# Reading a nanobody interface through its mutations

The starting design was a 126-residue nanobody (VHH), directed against a DUF1540 domain-containing protein from Enterococcus.

Target sequence: MAIYYFNKKTDARGNHEVHVISCTHCPEDALFIGVFSTCEEALHKASTTHTSKSFDGCRYCCKDCHNG

Starting nanobody: QVQLVESGGGSVQAGGSLRLSCAASGNTSPDYAFGWFRQAPGKEREGVAALIPEFGLTYYADSVKGRFTVSLDNAKNTVYLQMNSLKPEDTALYYCAAGSPRHLANLRFREEDAYWGQGTQVTVSA

Folding the sequences together gives this model.
Amino acid sequence: MAIYYFNKKTDARGNHEVHVISCTHCPEDALFIGVFSTCEEALHKASTTHTSKSFDGCRYCCKDCHNG
Amino acid sequence: QVQLVESGGGSVQAGGSLRLSCAASGNTSPDYAFGWFRQAPGKEREGVAALIPEFGLTYYADSVKGRFTVSLDNAKNTVYLQMNSLKPEDTALYYCAAGSPRHLANLRFREEDAYWGQGTQVTVSA
Repeated sequence: MAIYYFNKKTDARGNHEVHVISCTHCPEDALFIGVFSTCEEALHKASTTHTSKSFDGCRYCCKDCHNG
Repeated sequence: QVQLVESGGGSVQAGGSLRLSCAASGNTSPDYAFGWFRQAPGKEREGVAALIPEFGLTYYADSVKGRFTVSLDNAKNTVYLQMNSLKPEDTALYYCAAGSPRHLANLRFREEDAYWGQGTQVTVSA
């Protein structure tokens, strides 16, 4: 299990990146998603909570969920 | 209001050990995270370790993994940082902080998002 956040700013493709708490690429002002066993669960929670936003996993800490 | 009082800092030779304590008092929430942070002269404060008691989660900066262990004694409301195999690079002013894990992204609390201790100096000589 890990704590997940998303970047307030979007990347060049319009996606908010999802990170774990210890990711050095996670900005300090990232927004809390919750505690999950997988990044897929975190992305799902973020997407269902923020239906107007798009999400992608961080290429470093959420490799299995990174599509950008 | 939460008050944090650190102790256990001091001078030690490289390879030695120290245990820092952070006694918490006041209205500490069961969902608070506790973190240890350090700041060396001329450097930005960095997260060292965090403990999230609600979920039993611990996190460590890469530079201290395998050498430092964070723990909580609920009965004493005290957070510990056990520091083993100390190196001169570990020399810093160490802070304890407590706050919502909502604000602990990248193992960092902003000043306004957490309660902070006064800091305790750790000096590691070669």

Residues are numbered sequentially along each chain, without an antibody numbering scheme. Every structure and binding effect described here was computed rather than measured.

The nanobody met the target through two loops. In CDR2, Ile52, Phe55 and Leu57 rested on the target's Ile3, Val35 and Met1, respectively, while Tyr59 touched Ile21 and hydrogen-bonded to the backbone of Ile3. In CDR3, Pro101 and Arg102 met the target's strand residues Tyr5 and Phe32. The binder's residues 104 to 108 followed a target loop from Ile21 to Glu28, with backbone hydrogen bonds to Ile21 and a salt bridge to Glu28.

Each trial was made from the best design so far, called the baseline, and compared with it.

## Trial 1: positions 104 and 105

With proline in place of Leu104 and methionine in place of Ala105, predicted affinity decreased sharply. In CDR3, Leu104 had covered the target's Ile21, and Ala105 had sat against its Tyr5 and Glu28. The variant could not be placed reliably. Proline may have distorted the loop, or methionine may have crowded it.

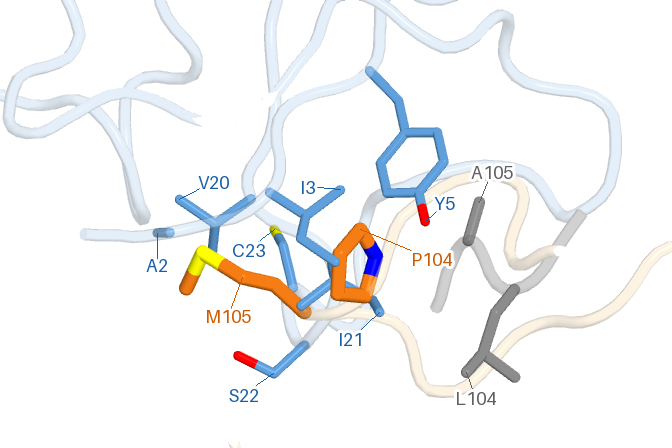
Pro104 and Met105 laid onto the earlier pose near the target's Tyr5 and Ile21, with old side chains gray, new ones orange and target residues blue. Here and below, any dashes link polar atoms that lie close in one sampled model; only those that persist from model to model count as bonds in the text.

## Trial 2: positions 106 and 107

Glycine in place of Asn106, with methionine in place of Leu107, gave a better predicted binder. Both positions kept their backbone hydrogen bonds to the target's Ile21, and Met107 touched Ile21 and Ser22 as leucine had. The asparagine's contacts with the target's Thr24 and Cys26 disappeared, but the binder's Arg108 took up a hydrogen bond to the Cys26 backbone. Glycine may have let the loop settle more comfortably. Both mutations entered the baseline.

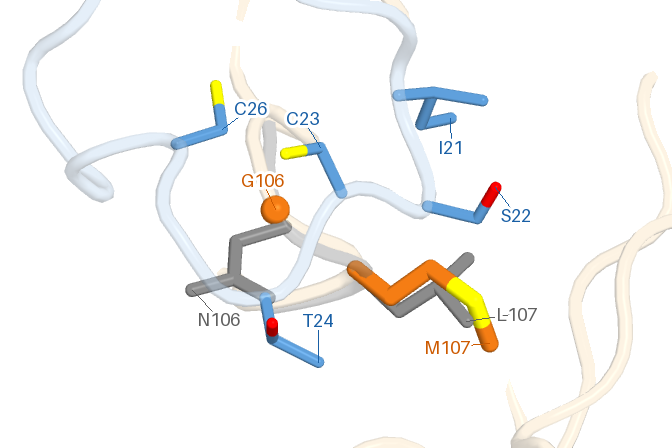
Gly106 and Met107 beside the target's Ile21, Ser22, Thr24 and Cys26.

## Trial 3: positions 52 and 101

Threonine in place of Ile52 and glycine in place of Pro101 were predicted to impair binding severely. Ile52 had rested on the target's Ile3, and the Pro101 backbone had hydrogen-bonded to its Tyr5. No dependable pose emerged. Both replacements removed nonpolar surface, a plausible cost beside these hydrophobic strands.

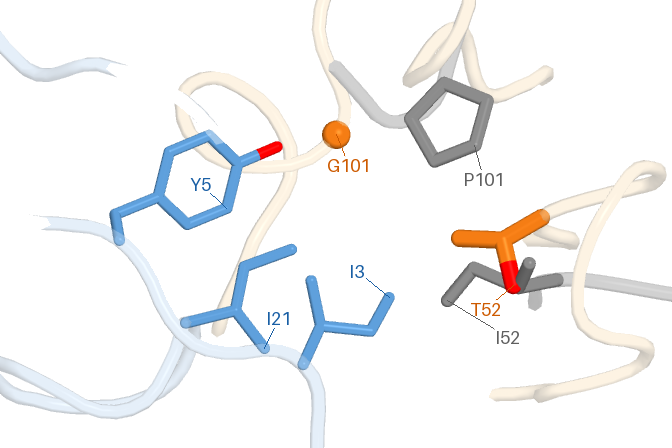
Thr52 and Gly101 with the target's Ile3, Tyr5 and Ile21.

## Trial 4: positions 104 and 108

A variant with threonine in place of Leu104 and proline in place of Arg108 was far less likely to bind, by the model. Its position on the target was uncertain. Threonine offers less hydrophobic cover for the target's Ile21, and proline cannot reproduce arginine's salt bridge to Glu28, so either could have been responsible.

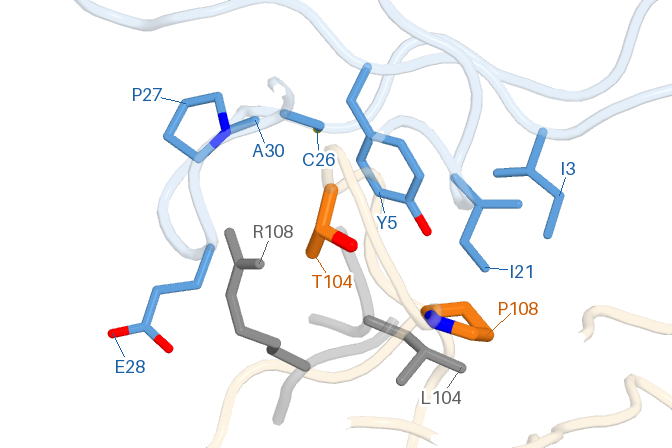
Thr104 and Pro108 laid onto the earlier pose near the target's Ile21, Cys26 and Glu28.

## Trial 5: position 59

Leucine in place of Tyr59 made a much poorer predicted binder. This CDR2 tyrosine had lain against the target's Ile21 and hydrogen-bonded to the Ile3 backbone. Changing it alone left no convincing pose, which suggested that hydrophobicity was not enough here: the ring, its hydroxyl or both probably mattered.

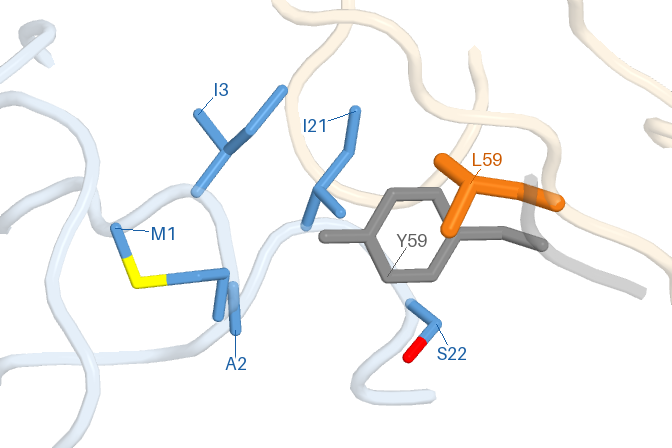
Leu59 near the target's Ile3, Ile21 and Ser22.

## Trial 6: positions 28, 101 and 104

Isoleucine in place of Thr28, with phenylalanine in place of both Pro101 and Leu104, was predicted to improve binding. Phe101 kept the backbone hydrogen bond to the target's Tyr5 and added packing against Ile3 and Phe32, while Phe104 stayed on Ile21. The binder's residue 28, in CDR1, made no lasting contact in either form.

In CDR2, Tyr59 gained the target's Ser22 but lost its hydrogen bond to Ile3, and Leu57 lost a contact with Ile3. Fuller aromatic cover of the hydrophobic patch may have outweighed these losses, though no mutation was tested alone. All three were carried forward.

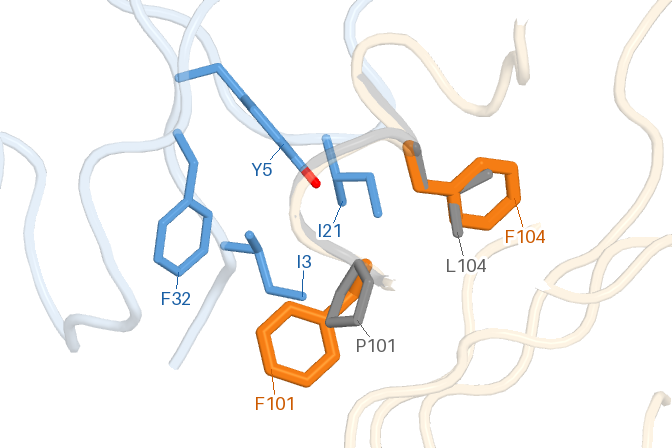
Phe101 and Phe104 with the target's Ile3, Tyr5, Ile21 and Phe32.

## Trial 7: positions 55, 59 and 106

The combination of isoleucine in place of Phe55, phenylalanine in place of Tyr59 and methionine in place of Gly106 was far inferior by the score. The original residues had met the target's Val35, Ile21 and Ser22. With no trustworthy pose, the lost ring, the lost hydroxyl and the added bulk all remained possible causes.

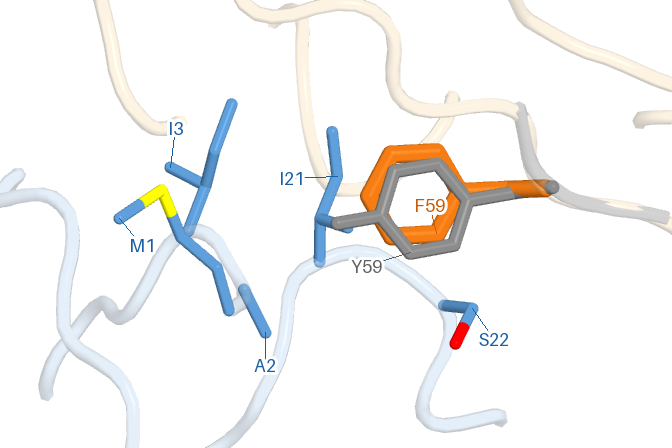
Phe59 laid onto the earlier pose near the target's Ile3, Ile21 and Ser22.

## Trial 8: positions 59, 101 and 108

Phenylalanine in place of Tyr59, methionine in place of Phe101 and tyrosine in place of Arg108 greatly decreased predicted affinity. Phe59 kept the target's Ile21 but lost Ser22. Met101 kept Tyr5 and Phe32 but lost Ile3, which the binder's Leu57 touched again.

Tyr108 hydrogen-bonded to the target's Glu28 but, being neutral, could not form the salt bridge. The binder's Ala105 and Arg110, both against Glu28 in the baseline, also lost touch with it. Several modest losses may have added up.

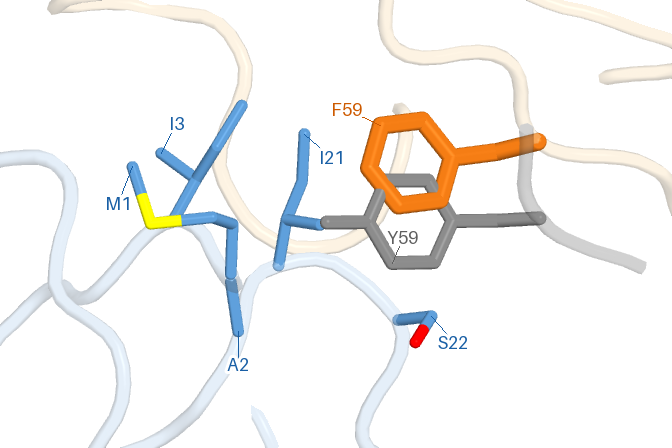
Phe59 with the target's Ile3, Ile21 and Ser22.

## Trial 9: positions 52 and 102

Lysine in place of Ile52, together with tyrosine in place of Arg102, was predicted to impair binding heavily. Ile52 had packed against the target's Ile3 and Arg102 against its Phe32, but the variant found no clear placement. A charged lysine would probably suit Ile3 poorly, although the tyrosine could also have contributed.

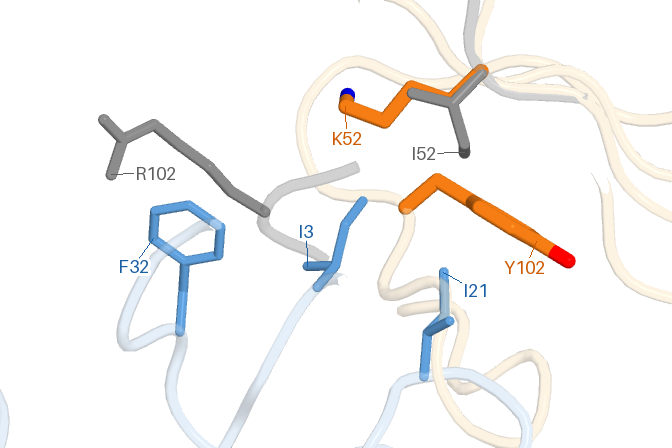
Lys52 and Tyr102 laid onto the earlier pose near the target's Ile3 and Phe32.

## Trial 10: positions 59 and 104

With proline in place of Tyr59 and histidine in place of Phe104, the nanobody was much less likely to bind, by the model. Both original rings had leaned on the target's Ile21, and their replacements yielded no credible complex. Proline lacks tyrosine's reach and histidine is more polar than phenylalanine, so Ile21 may have been poorly covered.

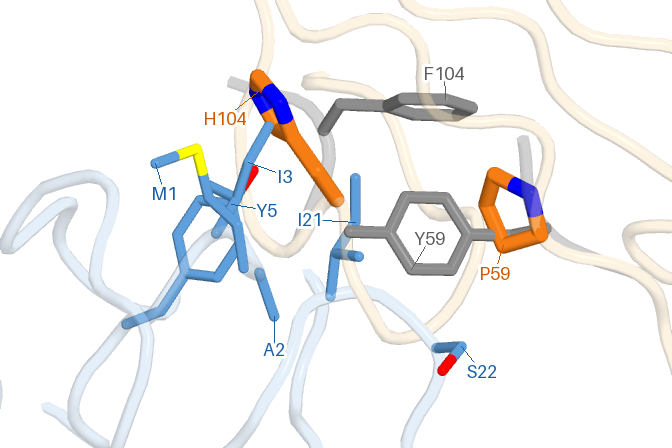
Pro59 and His104 laid onto the earlier pose near the target's Ile21 and Ser22.

## Trial 11: position 107

Leucine in place of Met107 increased predicted affinity. In this baseline, methionine had kept its backbone hydrogen bond to the target's Ile21 but packed only against Ser22. Leucine retained both and restored packing on Ile21, perhaps because its branched shape fitted better.

This return to the starting residue joined the baseline. It also suggested that glycine had driven the gain in trial 2, although the surrounding sequence had since changed.

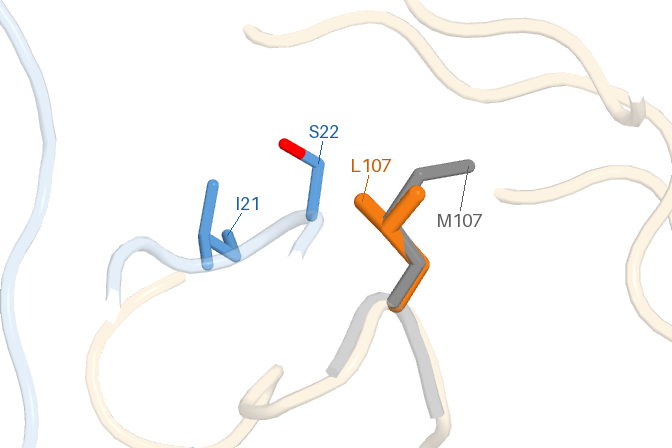
Leu107 beside the target's Ile21 and Ser22.

## Trial 12: positions 55, 106 and 110

Histidine in place of Phe55, alanine in place of Gly106 and tyrosine in place of Arg110 produced a far poorer predicted binder. The old residues had met the target's Val35, Ile21 and Glu28, respectively, and the new arrangement could not be resolved. Added polarity beside Val35, a less flexible loop or lost positive charge near Glu28 might each explain this.

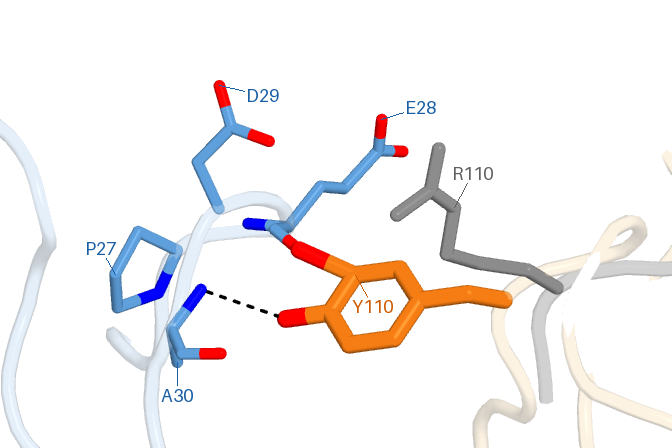
Tyr110 near the target's Pro27, Glu28 and Asp29.

## Trial 13: positions 99, 101 and 104

Arginine in place of Gly99, tyrosine in place of Phe101 and histidine in place of Phe104 caused a steep decrease in predicted affinity. The binder's Gly99 had made no stable contact, whereas the phenylalanines had covered the target's Ile3, Phe32 and Ile21. The pose became unreliable. More polar rings may have suited that patch badly, or arginine may have disturbed CDR3 itself.

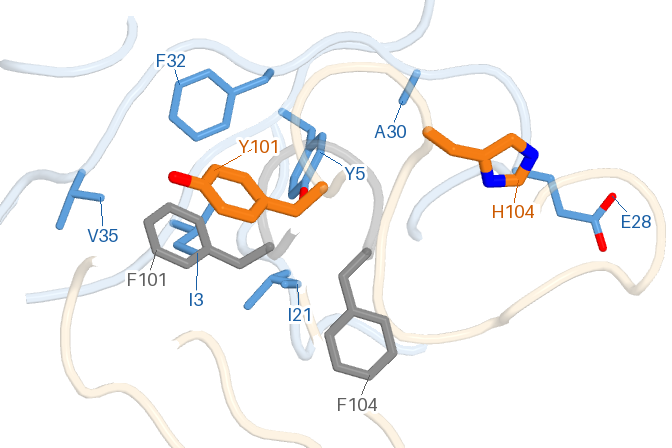
Tyr101 and His104 with the target's Ile3, Tyr5, Ile21 and Phe32.

## Trial 14: positions 55 and 104

Tyrosine in place of Phe55 and leucine in place of Phe104 gave a design that was inferior by the score. Tyr55 still touched the target's Val35, and Leu104 its Ile21. The binder's Leu107 slipped off Ile21, while Arg108 gained a hydrogen bond to the target's Cys26 backbone. Looser packing around Ile21 was a possible cause, but the contacts did not settle it.

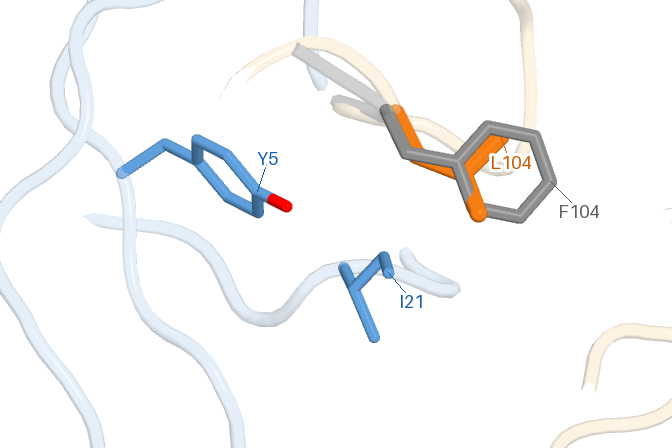
Leu104 with the target's Tyr5 and Ile21.

## Trial 15: positions 101, 108 and 110

A design carrying tryptophan in place of Phe101, methionine in place of Arg108 and glutamine in place of Arg110 was far less likely to bind, by the model. No well-defined pose remained. Both arginines beside the target's Glu28 had become neutral residues, and tryptophan may have been too large for the space by its Ile3 and Phe32.

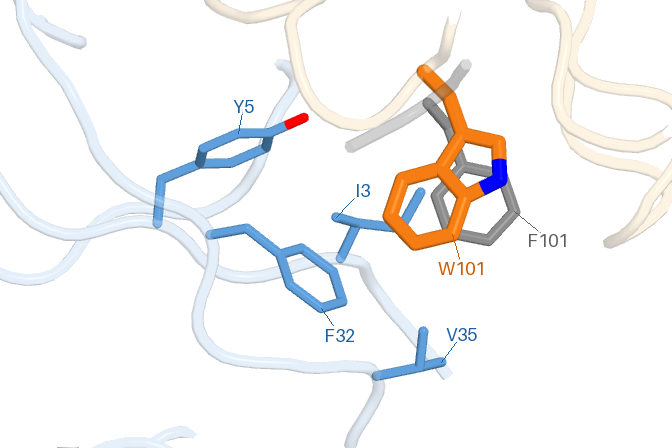
Trp101 near the target's Ile3, Tyr5, Phe32 and Val35.

## Trial 16: positions 102 and 108

Threonine in place of Arg102 and serine in place of Arg108 were predicted to impair binding greatly. Thr102 still touched the target's Phe32, but Ser108 no longer engaged the target, giving up both packing and the salt bridge at Glu28. That loss was the more visible explanation, though the shorter side chain at 102 may have shared the cost.

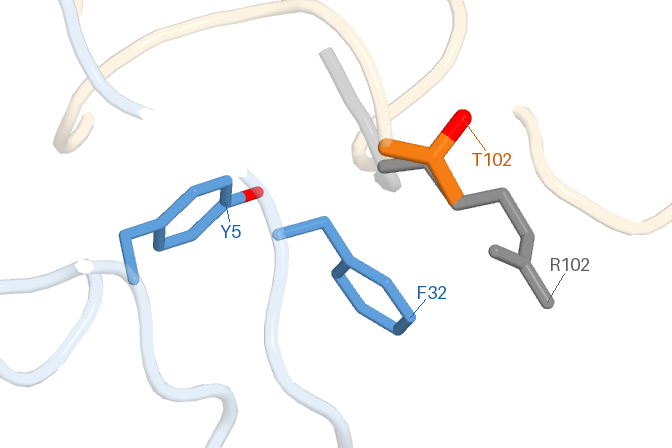
Thr102 with the target's Tyr5 and Phe32.

## Trial 17: position 106

With threonine in place of Gly106, predicted affinity decreased dramatically. Glycine had paired its backbone with that of the target's Ile21, and this mutation alone left the docking uncertain. The starting asparagine had formed the same bond, so size was probably not the whole story. Glycine and asparagine both adopt backbone angles that are difficult for threonine, and the loop may have needed such a turn.

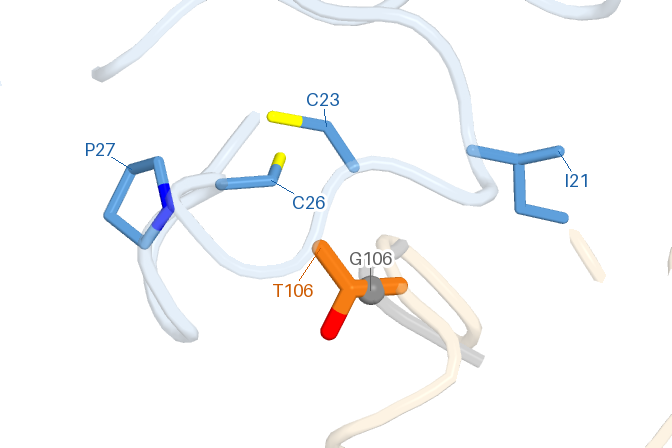
Thr106 near the target's Ile21, Cys23, Cys26 and Pro27.

## Trial 18: positions 54, 104 and 106

Glycine in place of Glu54, leucine in place of Phe104 and phenylalanine in place of Gly106 made a much poorer predicted binder. The binder's Glu54 had no persistent contact, while the other two had met the target's Ile21. The variant could not be positioned with confidence. Since leucine at 104 had allowed a pose before, suspicion fell mainly on Phe106, without clearing Gly54.

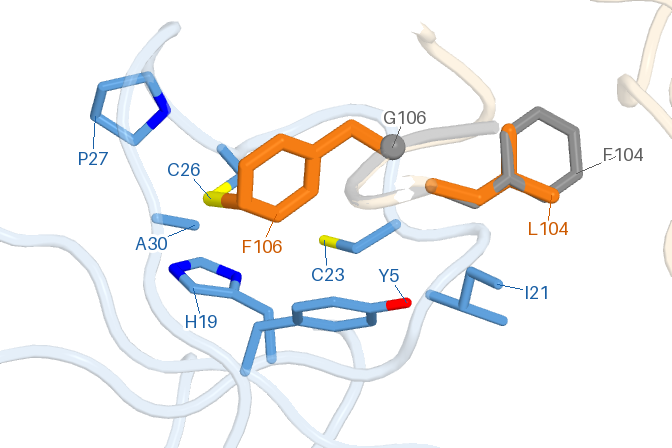
Leu104 and Phe106 near the target's Tyr5, Ile21 and Cys26.

## Trial 19: position 105

Methionine in place of Ala105 was inferior by the score. Alanine had touched the target's Tyr5 and Glu28. Methionine kept Tyr5 and reached His19, Val20, Ile21, Cys26 and Pro27, but left Glu28.

Meanwhile, the binder's Arg108 lost its salt bridge, and Arg110 exchanged packing on Glu28 for a hydrogen bond to its backbone. The larger side chain apparently won its wider contact at the expense of the charge pairing.

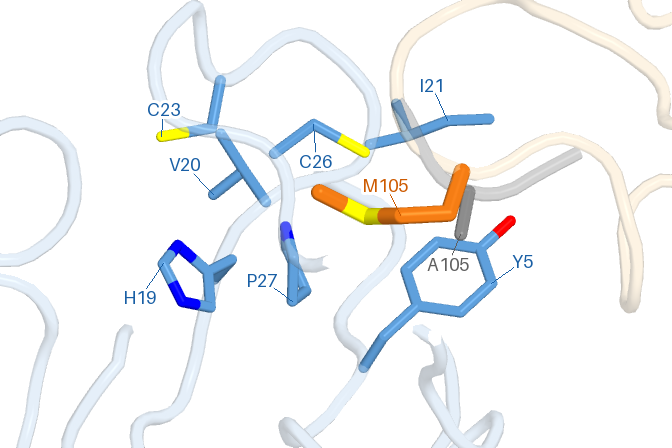
Met105 among the target's Tyr5, His19, Val20, Ile21, Cys26 and Pro27.

## The resulting design

The best design was the baseline established in trial 11. It carried isoleucine in place of Thr28, phenylalanine in place of Pro101 and Leu104, and glycine in place of Asn106. It was a far better predicted binder than the start, with a confidently modelled interface.

Final nanobody: QVQLVESGGGSVQAGGSLRLSCAASGNISPDYAFGWFRQAPGKEREGVAALIPEFGLTYYADSVKGRFTVSLDNAKNTVYLQMNSLKPEDTALYYCAAGSFRHFAGLRFREEDAYWGQGTQVTVSA

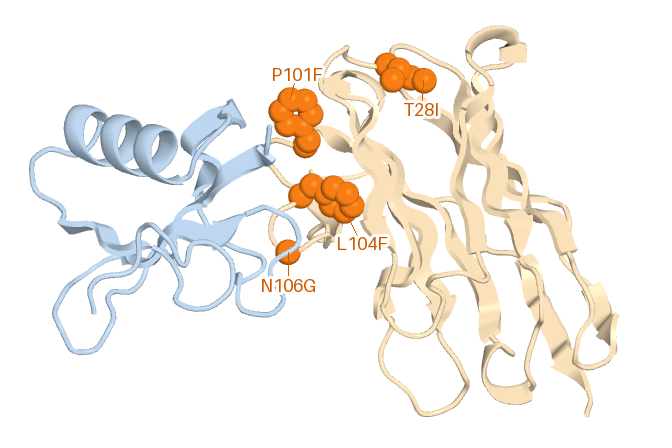
The whole final complex, with the target pale blue, the binder pale orange and the side chains that differ from the start as orange spheres.

## What this target wants from a binder

The predictions favored nonpolar cover for the target's Ile3, Ile21, Phe32 and Val35. The binder supplied it through Ile52, Phe55, Phe101 and Phe104, with Arg102 also lying against Phe32. Polar replacements at the four hydrophobic positions fared poorly, though always alongside other mutations.

Around the target's Ile21 and Ser22, single mutations gave firmer guidance. The predictions preferred tyrosine to leucine at binder position 59, glycine to threonine at 106, and leucine to methionine at 107. Positions 106 and 107 also supplied the backbone pairing with Ile21.

At the target's Glu28, the predictions favored Arg108 for the salt bridge, with Arg110 alongside and a small alanine at 105. They argued against removing that positive charge, restricting the backbone at 106, or adding bulk that gains contacts while disrupting the salt bridge.